Nanobody substitutions against a STAS domain-containing protein

The target is a STAS domain-containing protein from Acidihalobacter: MSAFLVRRDADGILHLQGELVARDLPGFLECLAAELQADVMGNITLDLAELDLLDATAVIGLLERLRGLADSGRTVVVRHAPQNLAHSLYRVGALSHPGLQLVEPREEEPYG

The starting binder is a nanobody, numbered sequentially along its chain: EVQLVESGGGLVQAGGSLRLSCVASGIKISELFVAWYRQPPGNERDWVATIFDGFIINADSVKGRFTVSRDNAKNTLYLQMNSLEPEDTATYYCWDLIREIWGQGTLVTVSS

Structure prediction before any mutation:
């Protein structure tokens, strides 16, 4: 049924999991928004260690959501971002925003 | 209030063409991350194409046959559908990522 999961752990970190494609993007963003409404503290920590973004629309969609959260004044920390997201954030200059940080982005897989 | 209204759907024979429109009100179409989705009868909604910041991304199933464009003066997004196949039969929706808003949909029926 759902290709993704948004789960908050005991430390308040949101774990985003699954294989995200454009088909699932509207539902994914709705679930993320619902979890963010439940926590009105300032800082947002997302853990993407188990999230794969499988097409360009999914990458751009998540990138724009992260940018929007930082623009609204929240501090957004993204742990273990997949490389396609990390490269896109870097390329568009989103990481110069003081409210958006990458922590330990995932390493690229070597060609085999 | 932001609204999206689709139009242009109808009955067409295989091999034919249709142009769908998505008219935005309450916001400029140039400021949106907008995508076309479609829902075939009895099936899950699927992604068709995205336009963001002048870039267009198409699903593989429609690449080369569908073209997305916009007319900022008319505040309208277009989906030009050529070489239509029965598998393209669906209700077509436009979707705005920022406000998570869907249009009401327009039905396209492609007969064999």
């Amino acid at each position: 049924m759902s290709a993704f999961l948004v789960r908050r752990d005991a430390d308040g970190i949101l774990h985003l999991q699954g294989e995200l494609v454009a088909r699932d993007l509207p539902g994914f963003l709705e679930c993320l928004a619902a979890e963010l409404q439940a926590d009105v503290m300032g800082n947002i920590t997302l853990d993407l260690a188990e999230l794969d973004l499988l097409d360009a629309t999914a990458v751009i969609g998540l990138l724009e959501r992260l940018r929007g959260l930082a623009d609204s004044g929240r501090t957004v920390v993204v742990r273990h971002a997949p490389q396609n997201l990390a490269h896109s954030l870097y390329r568009v200059g989103a990481l110069s925003h003081p409210g958006l940080q990458l922590v330990e982005p995932r390493e690229e897989e070597p060609y085999g | 209030e932001v609204q999206l209204v689709e139009s242009g759907g109808g009955l067409v024979q295989a091999g034919g063409s249709l142009r769908l429109s998505c008219v935005a009100s309450g916001i400029k179409i140039s400021e949106l991350f907008v995508a076309w989705y479609r829902q075939p009868p009895g099936n899950e909604r699927d992604w068709v194409a995205t336009i963001f910041d002048g870039f267009i991304i198409n699903a593989d199933s429609v690449k080369g046959r569908f073209t997305v464009s916009r007319d900022n003066a008319k505040n309208t997004l277009y989906l030009q559908m050529n070489s239509l196949e029965p598998e393209d039969t669906a209700t077509y929706y436009c979707w705005d990522l920022i406000r998570e808003i869907w249009g009401q949909g327009t039905l396209v029926t492609v007969s064999s």

The structures here are computed, so every effect on binding is a prediction rather than a measurement.

Round 1. Q: The binder's Phe33, in CDR1, rests against target Ile60 and Gly61. How does Phe33Met compare with the starting design, the first baseline? A: Predicted binding is far weaker, and Phe33 stays. The variant cannot be placed reliably on the target, so contacts offer no explanation, though a flexible chain may be a poor substitute for a flat ring.

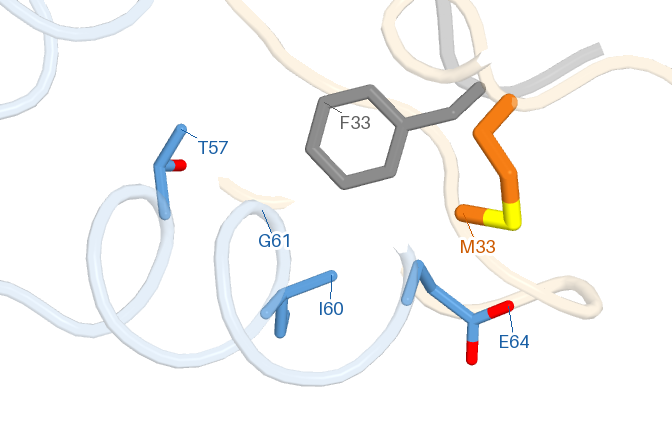
Phe33Met, with the old side chain in gray, the new one in orange, and target Thr57, Ile60, Gly61 and Glu64 in blue. These views use one predicted model apiece and draw its polar contacts as dashes; only those that persist from model to model count as bonds in the text.

Round 2. Q: In CDR3, Glu100 forms a salt bridge with target Arg65 and a hydrogen bond to the backbone of target Glu30. What does Glu100Leu do? A: It outperforms the baseline in silico by a wide margin and replaces it. Leu100 lies against target Leu29 and Glu30, where a well-fitting nonpolar group may be worth more than the salt bridge. Elsewhere, binder Ile98 gains contacts with target Glu64 and Arg65, Phe33 shifts from target Ile60 and Gly61 to Glu64, and Leu97 leaves target Leu29.

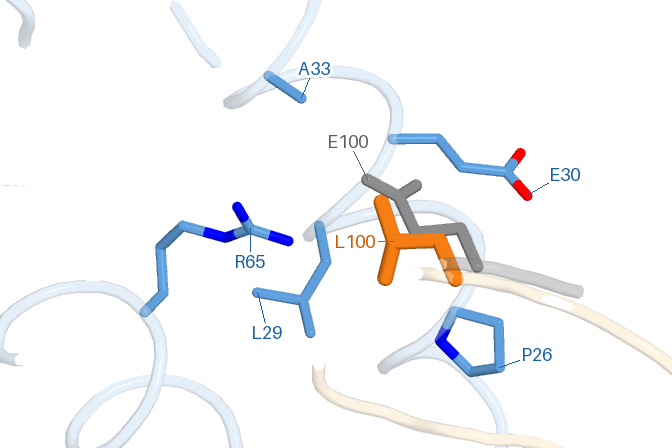
Glu100Leu beside target Pro26, Leu29, Glu30, Ala33 and Arg65.

Round 3. Q: In this baseline, CDR3 residue Leu97 touches target Glu64. What follows from Leu97Phe? A: Predicted binding is about the same, so Leu97 remains. The ring meets target Leu25 and Thr57 instead, perhaps exchanging one patch for another of similar value.

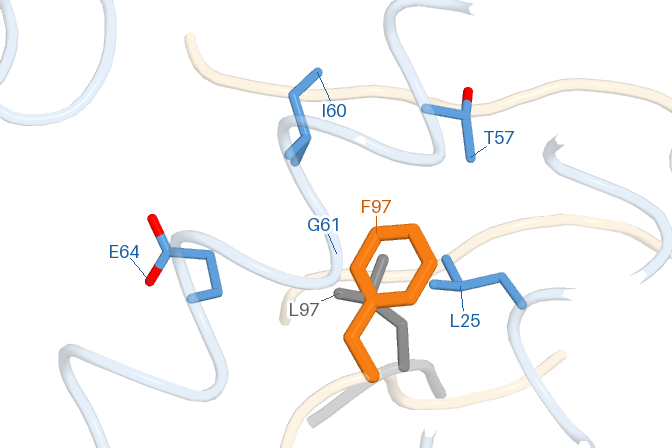
Leu97Phe with target Leu25, Thr57, Ile60, Gly61 and Glu64.

Round 4. Q: Trp95 in CDR3 covers Leu25, Pro26 and Leu29 on a target helix. How does Trp95Gly fare? A: The modelled interaction gets much weaker, and Trp95 is retained. Glycine makes no lasting contact, probably leaving this hydrophobic patch uncovered. Binder Asp46 reaches target Arg23, and Phe33 returns from target Glu64 to Ile60 and Gly61, without making up the loss.

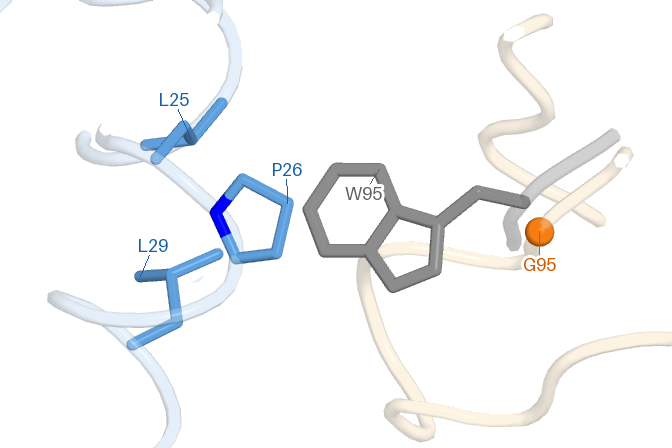
Trp95Gly with target Leu25, Pro26 and Leu29.

Round 5. Q: Ile98 in CDR3 leans on target Glu64, and its backbone hydrogen-bonds to target Arg65. What is the effect of Ile98Lys? A: The substitution is predicted to be tolerated, with no gain, and the baseline stands. Lys98 only grazes target Arg65, which suggests that isoleucine's contacts contribute little.

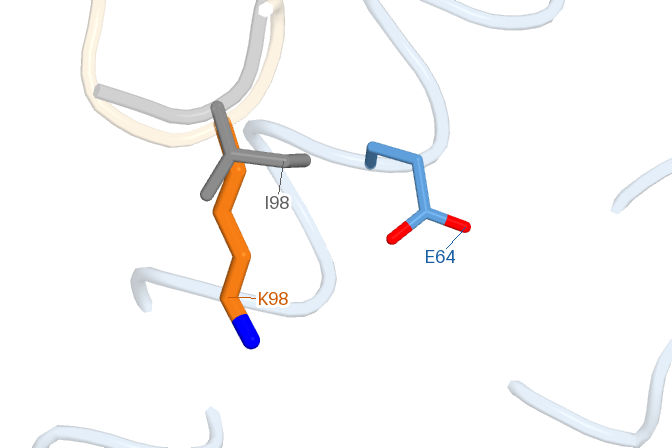
Ile98Lys near target Glu64.

Round 6. Q: With binder Ile98 still contacting target Glu64 and Arg65, what happens with Ile98His? A: The variant performs on a par with the baseline in silico and is not adopted. His98 just brushes target Glu64, while binder Phe33 picks up target Ile60 and Gly61, and Leu97 regains target Leu29. Position 98 appears permissive.

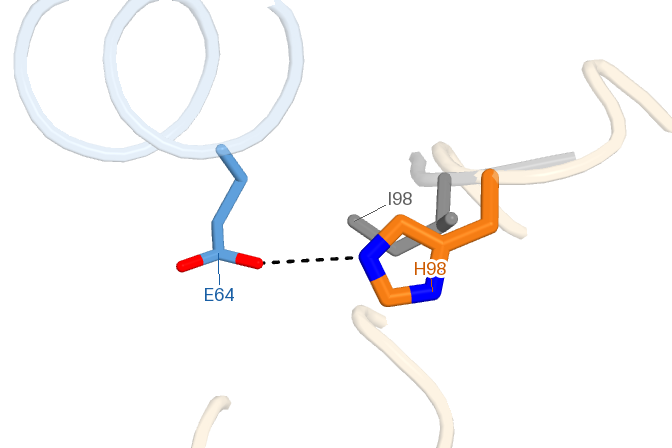
Ile98His near target Glu64.

Round 7. Q: The CDR2 residue Phe52 sits against target Ile60 and Glu64. How does Phe52Tyr compare? A: Predicted binding is stronger, and this variant becomes the baseline. Tyr52 keeps both contacts and adds a hydrogen bond to target Glu64. The likely benefit is a hydroxyl that pairs with the acidic residue while the ring preserves the packing.

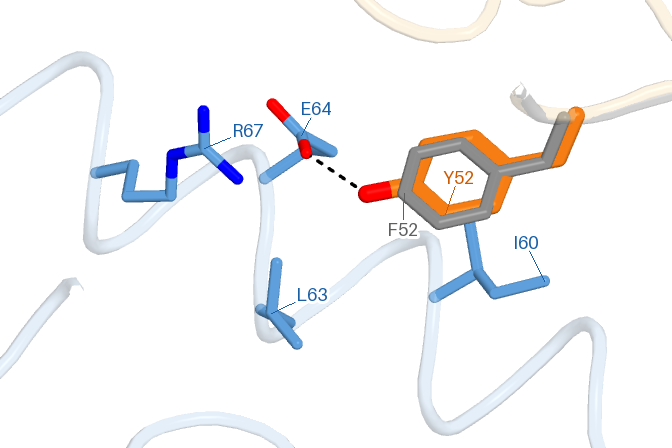
Phe52Tyr among target Ile60, Leu63, Glu64 and Arg67.

Round 8. Q: Binder Tyr52 now contacts target Ile60 and Glu64, hydrogen-bonding to the latter. What does Tyr52Met bring? A: It underperforms in silico, so Tyr52 stays. Met52 reaches only target Ile60, and losing Glu64 plausibly explains the decline. Binder Trp102 gains a hydrogen bond to target Glu30, but Leu97 leaves target Ile60 and Ile98 loses its backbone bond to target Arg65.

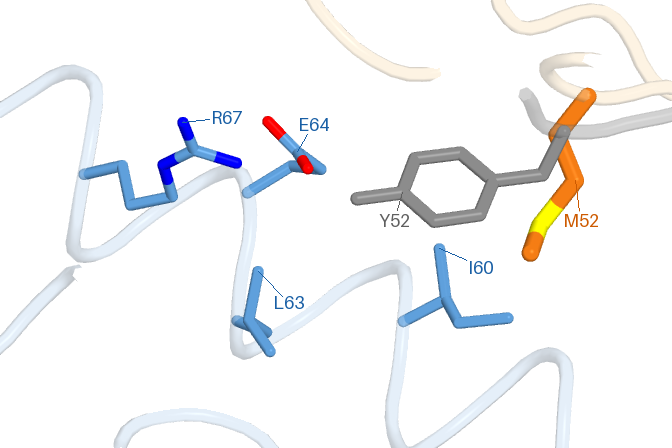
Tyr52Met among target Ile60, Leu63, Glu64 and Arg67.

Round 9. Q: Thr50 in CDR2 nestles against target Thr57 and hydrogen-bonds to it. What comes of Thr50Ala? A: This substitution is predicted to be highly damaging and is discarded. Ala50 has no stable target contact, suggesting that threonine's hydroxyl, its close fit or both are important. Nearby contacts also rearrange, with binder Leu97 moving from target Ile60 to Leu29 and Gly61, and Ile98 losing target Glu64.

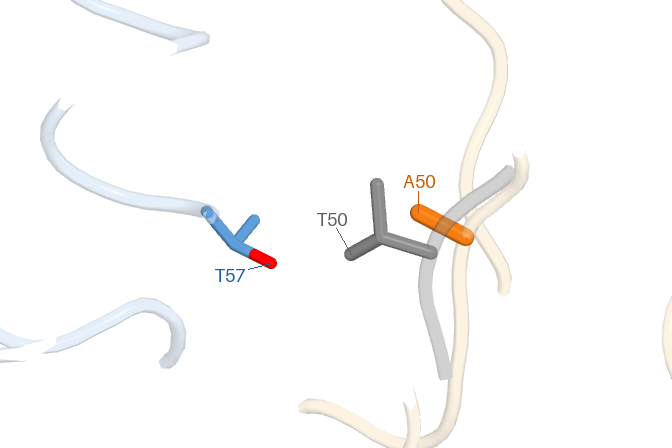
Thr50Ala opposite target Thr57.

Round 10. Q: How does Tyr52Ile, which replaces the binder ring that engages target Ile60 and Glu64, affect the design? A: The modelled interaction gets weaker, and the baseline holds. Ile52 touches only target Ile60, while binder Leu97 shifts from that residue to target Gly61. A branched hydrocarbon suits a nonpolar neighbour but cannot hydrogen-bond to target Glu64, which is probably the cost.

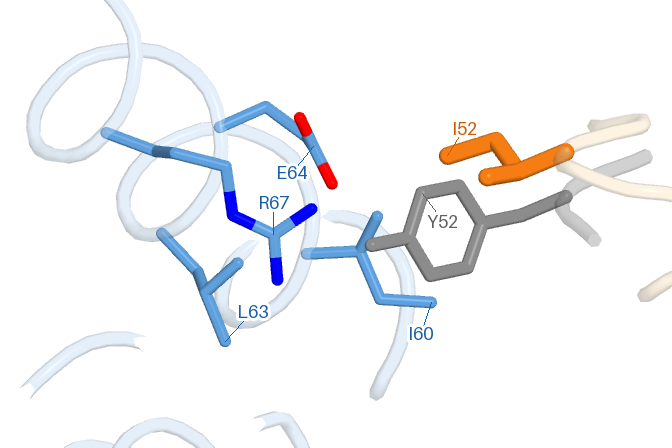
Tyr52Ile with target Ile60, Leu63, Glu64 and Arg67.

Round 11. Q: Tyr52Ser puts a small hydroxyl-bearing residue where the binder's tyrosine meets target Ile60 and Glu64. What is the result? A: Predicted binding is weaker, and tyrosine is kept. Ser52 scarcely reaches target Ile60, which binder Phe55 now contacts, and Ile98 loses target Glu64. A hydroxyl apparently needs the ring's length to be useful here.

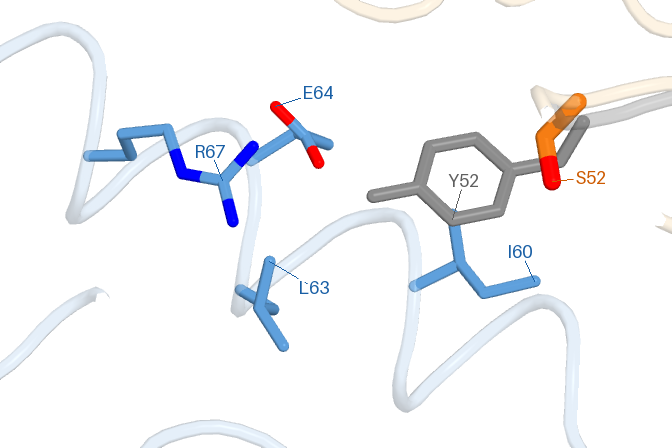
Tyr52Ser with target Ile60, Leu63, Glu64 and Arg67.

Round 12. Q: Ile57 in CDR2 touches target Ala56. How does Ile57Phe perform? A: It roughly matches the baseline in silico and is not carried forward. Phe57 spans target Ala56 and Ile60, while binder Leu97 moves from target Ile60 to Glu64. The larger side chain may simply redistribute the packing.

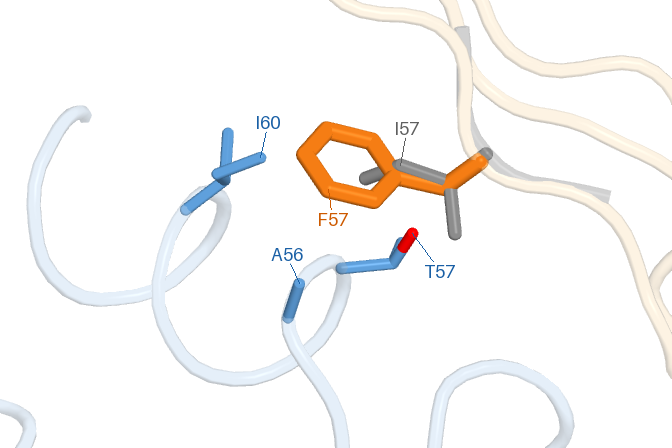
Ile57Phe beside target Ala56, Thr57 and Ile60.

Round 13. Q: Leu100 in CDR3 lies against target Leu29 and Glu30. What happens when Leu100Ile swaps it for its isomer? A: The variant underperforms severely in silico, and Leu100 remains. Ile100 touches the same residues and binder Leu97 adds target Gly61, so the contacts do not explain the drop. Branching next to the backbone may fit this site or loop poorly, implying that shape matters along with hydrophobicity.

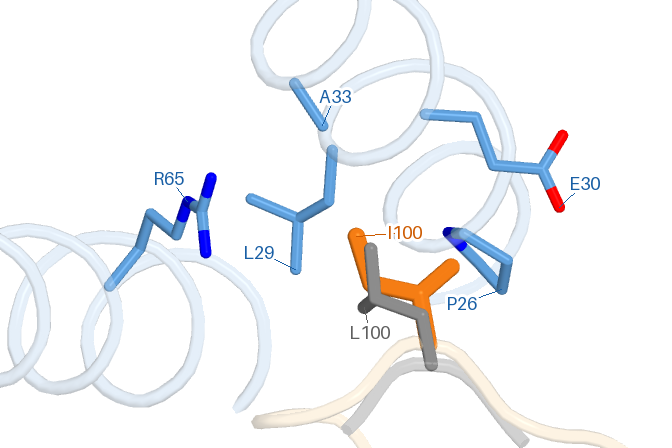
Leu100Ile beside target Pro26, Leu29, Glu30, Ala33 and Arg65.

Round 14. Q: Binder Ile98 contacts target Glu64 and, through its backbone, Arg65. What does Ile98Lys do now that the baseline carries Tyr52? A: Predicted binding is again essentially unchanged, and Ile98 stays. Lys98 makes only glancing contact with target Glu64, so the opposite charges do not seem to form a useful pair.

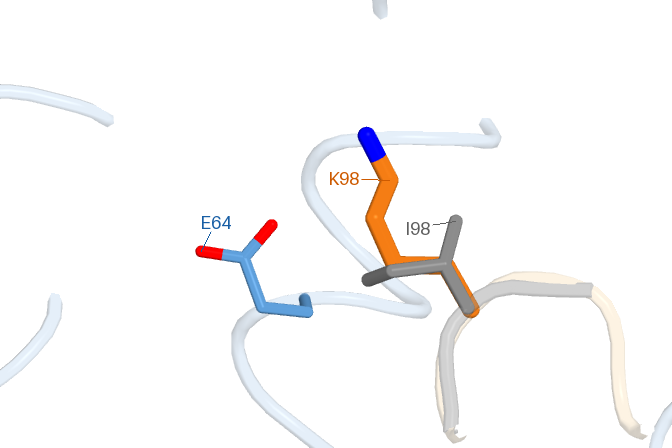
Ile98Lys alongside target Glu64.

Round 15. Q: Phe33 in CDR1 currently rests on target Glu64. How does Phe33His fare? A: The modelled interaction holds about steady, leaving the baseline in place. His33 keeps the same contact, suggesting that a smaller, more polar ring can do the same job.

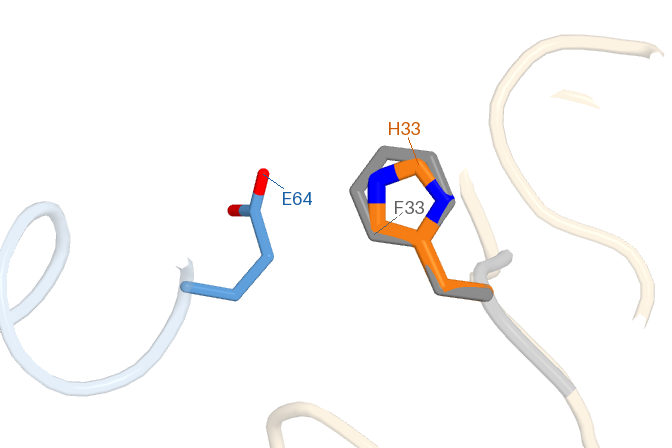
Phe33His next to target Glu64.

Round 16. Q: What follows when Phe33Tyr adds a hydroxyl to the binder ring lying against target Glu64? A: The substitution is predicted to be tolerated but no better, so Phe33 is retained. Tyr33 touches target Glu64 without gaining a hydrogen bond, and binder Leu97 adds target Gly61 and Glu64. A flat ring may be what this position needs, although methionine is tested only on the starting design.

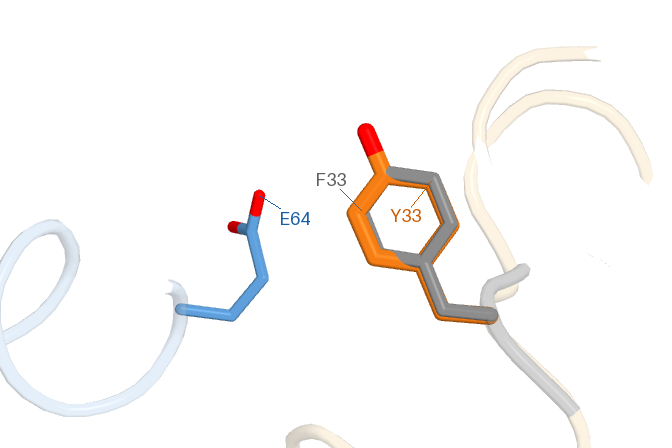
Phe33Tyr next to target Glu64.

Round 17. Q: Lys28 in CDR1 has no persistent contact with the target. What does Lys28Pro do? A: Predicted binding hardly changes, and Lys28 stays. Proline makes no lasting contact either, and the loop seems to accommodate its more rigid backbone.

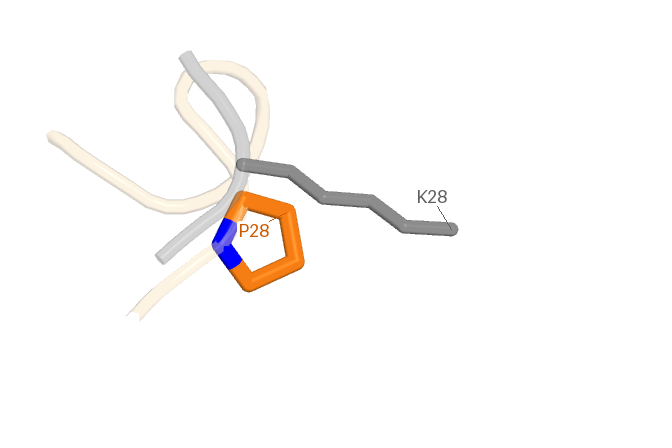
Lys28Pro, with no target residue close enough to be drawn.

The best design overall carries Glu100Leu and Phe52Tyr. Its interface is modelled with confidence, and its predicted binding is far stronger than that of the starting nanobody.

Its sequence is: EVQLVESGGGLVQAGGSLRLSCVASGIKISELFVAWYRQPPGNERDWVATIYDGFIINADSVKGRFTVSRDNAKNTLYLQMNSLEPEDTATYYCWDLIRLIWGQGTLVTVSS

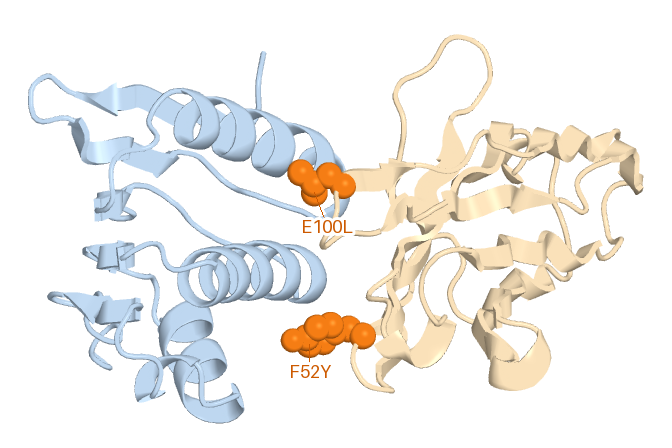
The final complex, with the target in pale blue, the binder in pale orange, and the side chains from Phe52Tyr and Glu100Leu as orange spheres.

The predictions favor a binder that covers the target's nonpolar helical surface with closely fitting side chains and adds well-placed hydrogen bonds. In CDR3, that means the broad ring of Trp95 over target Leu25, Pro26 and Leu29, and leucine at position 100 against target Leu29 and Glu30. In CDR2, it means Thr50 paired with target Thr57, and Tyr52 resting on target Ile60 while hydrogen-bonding to Glu64. The binder's framework residues Tyr37, Trp47 and Trp102 also contact the target around Ala22 and Pro26, but their importance is untested.

Binder position 33 appears to prefer an aromatic ring, while the substitutions tried at 28, 57, 97 and 98 make little predicted difference. The models argue against glycine at 95, alanine at 50, glutamate or isoleucine at 100, methionine at 33, and methionine, isoleucine or serine at 52.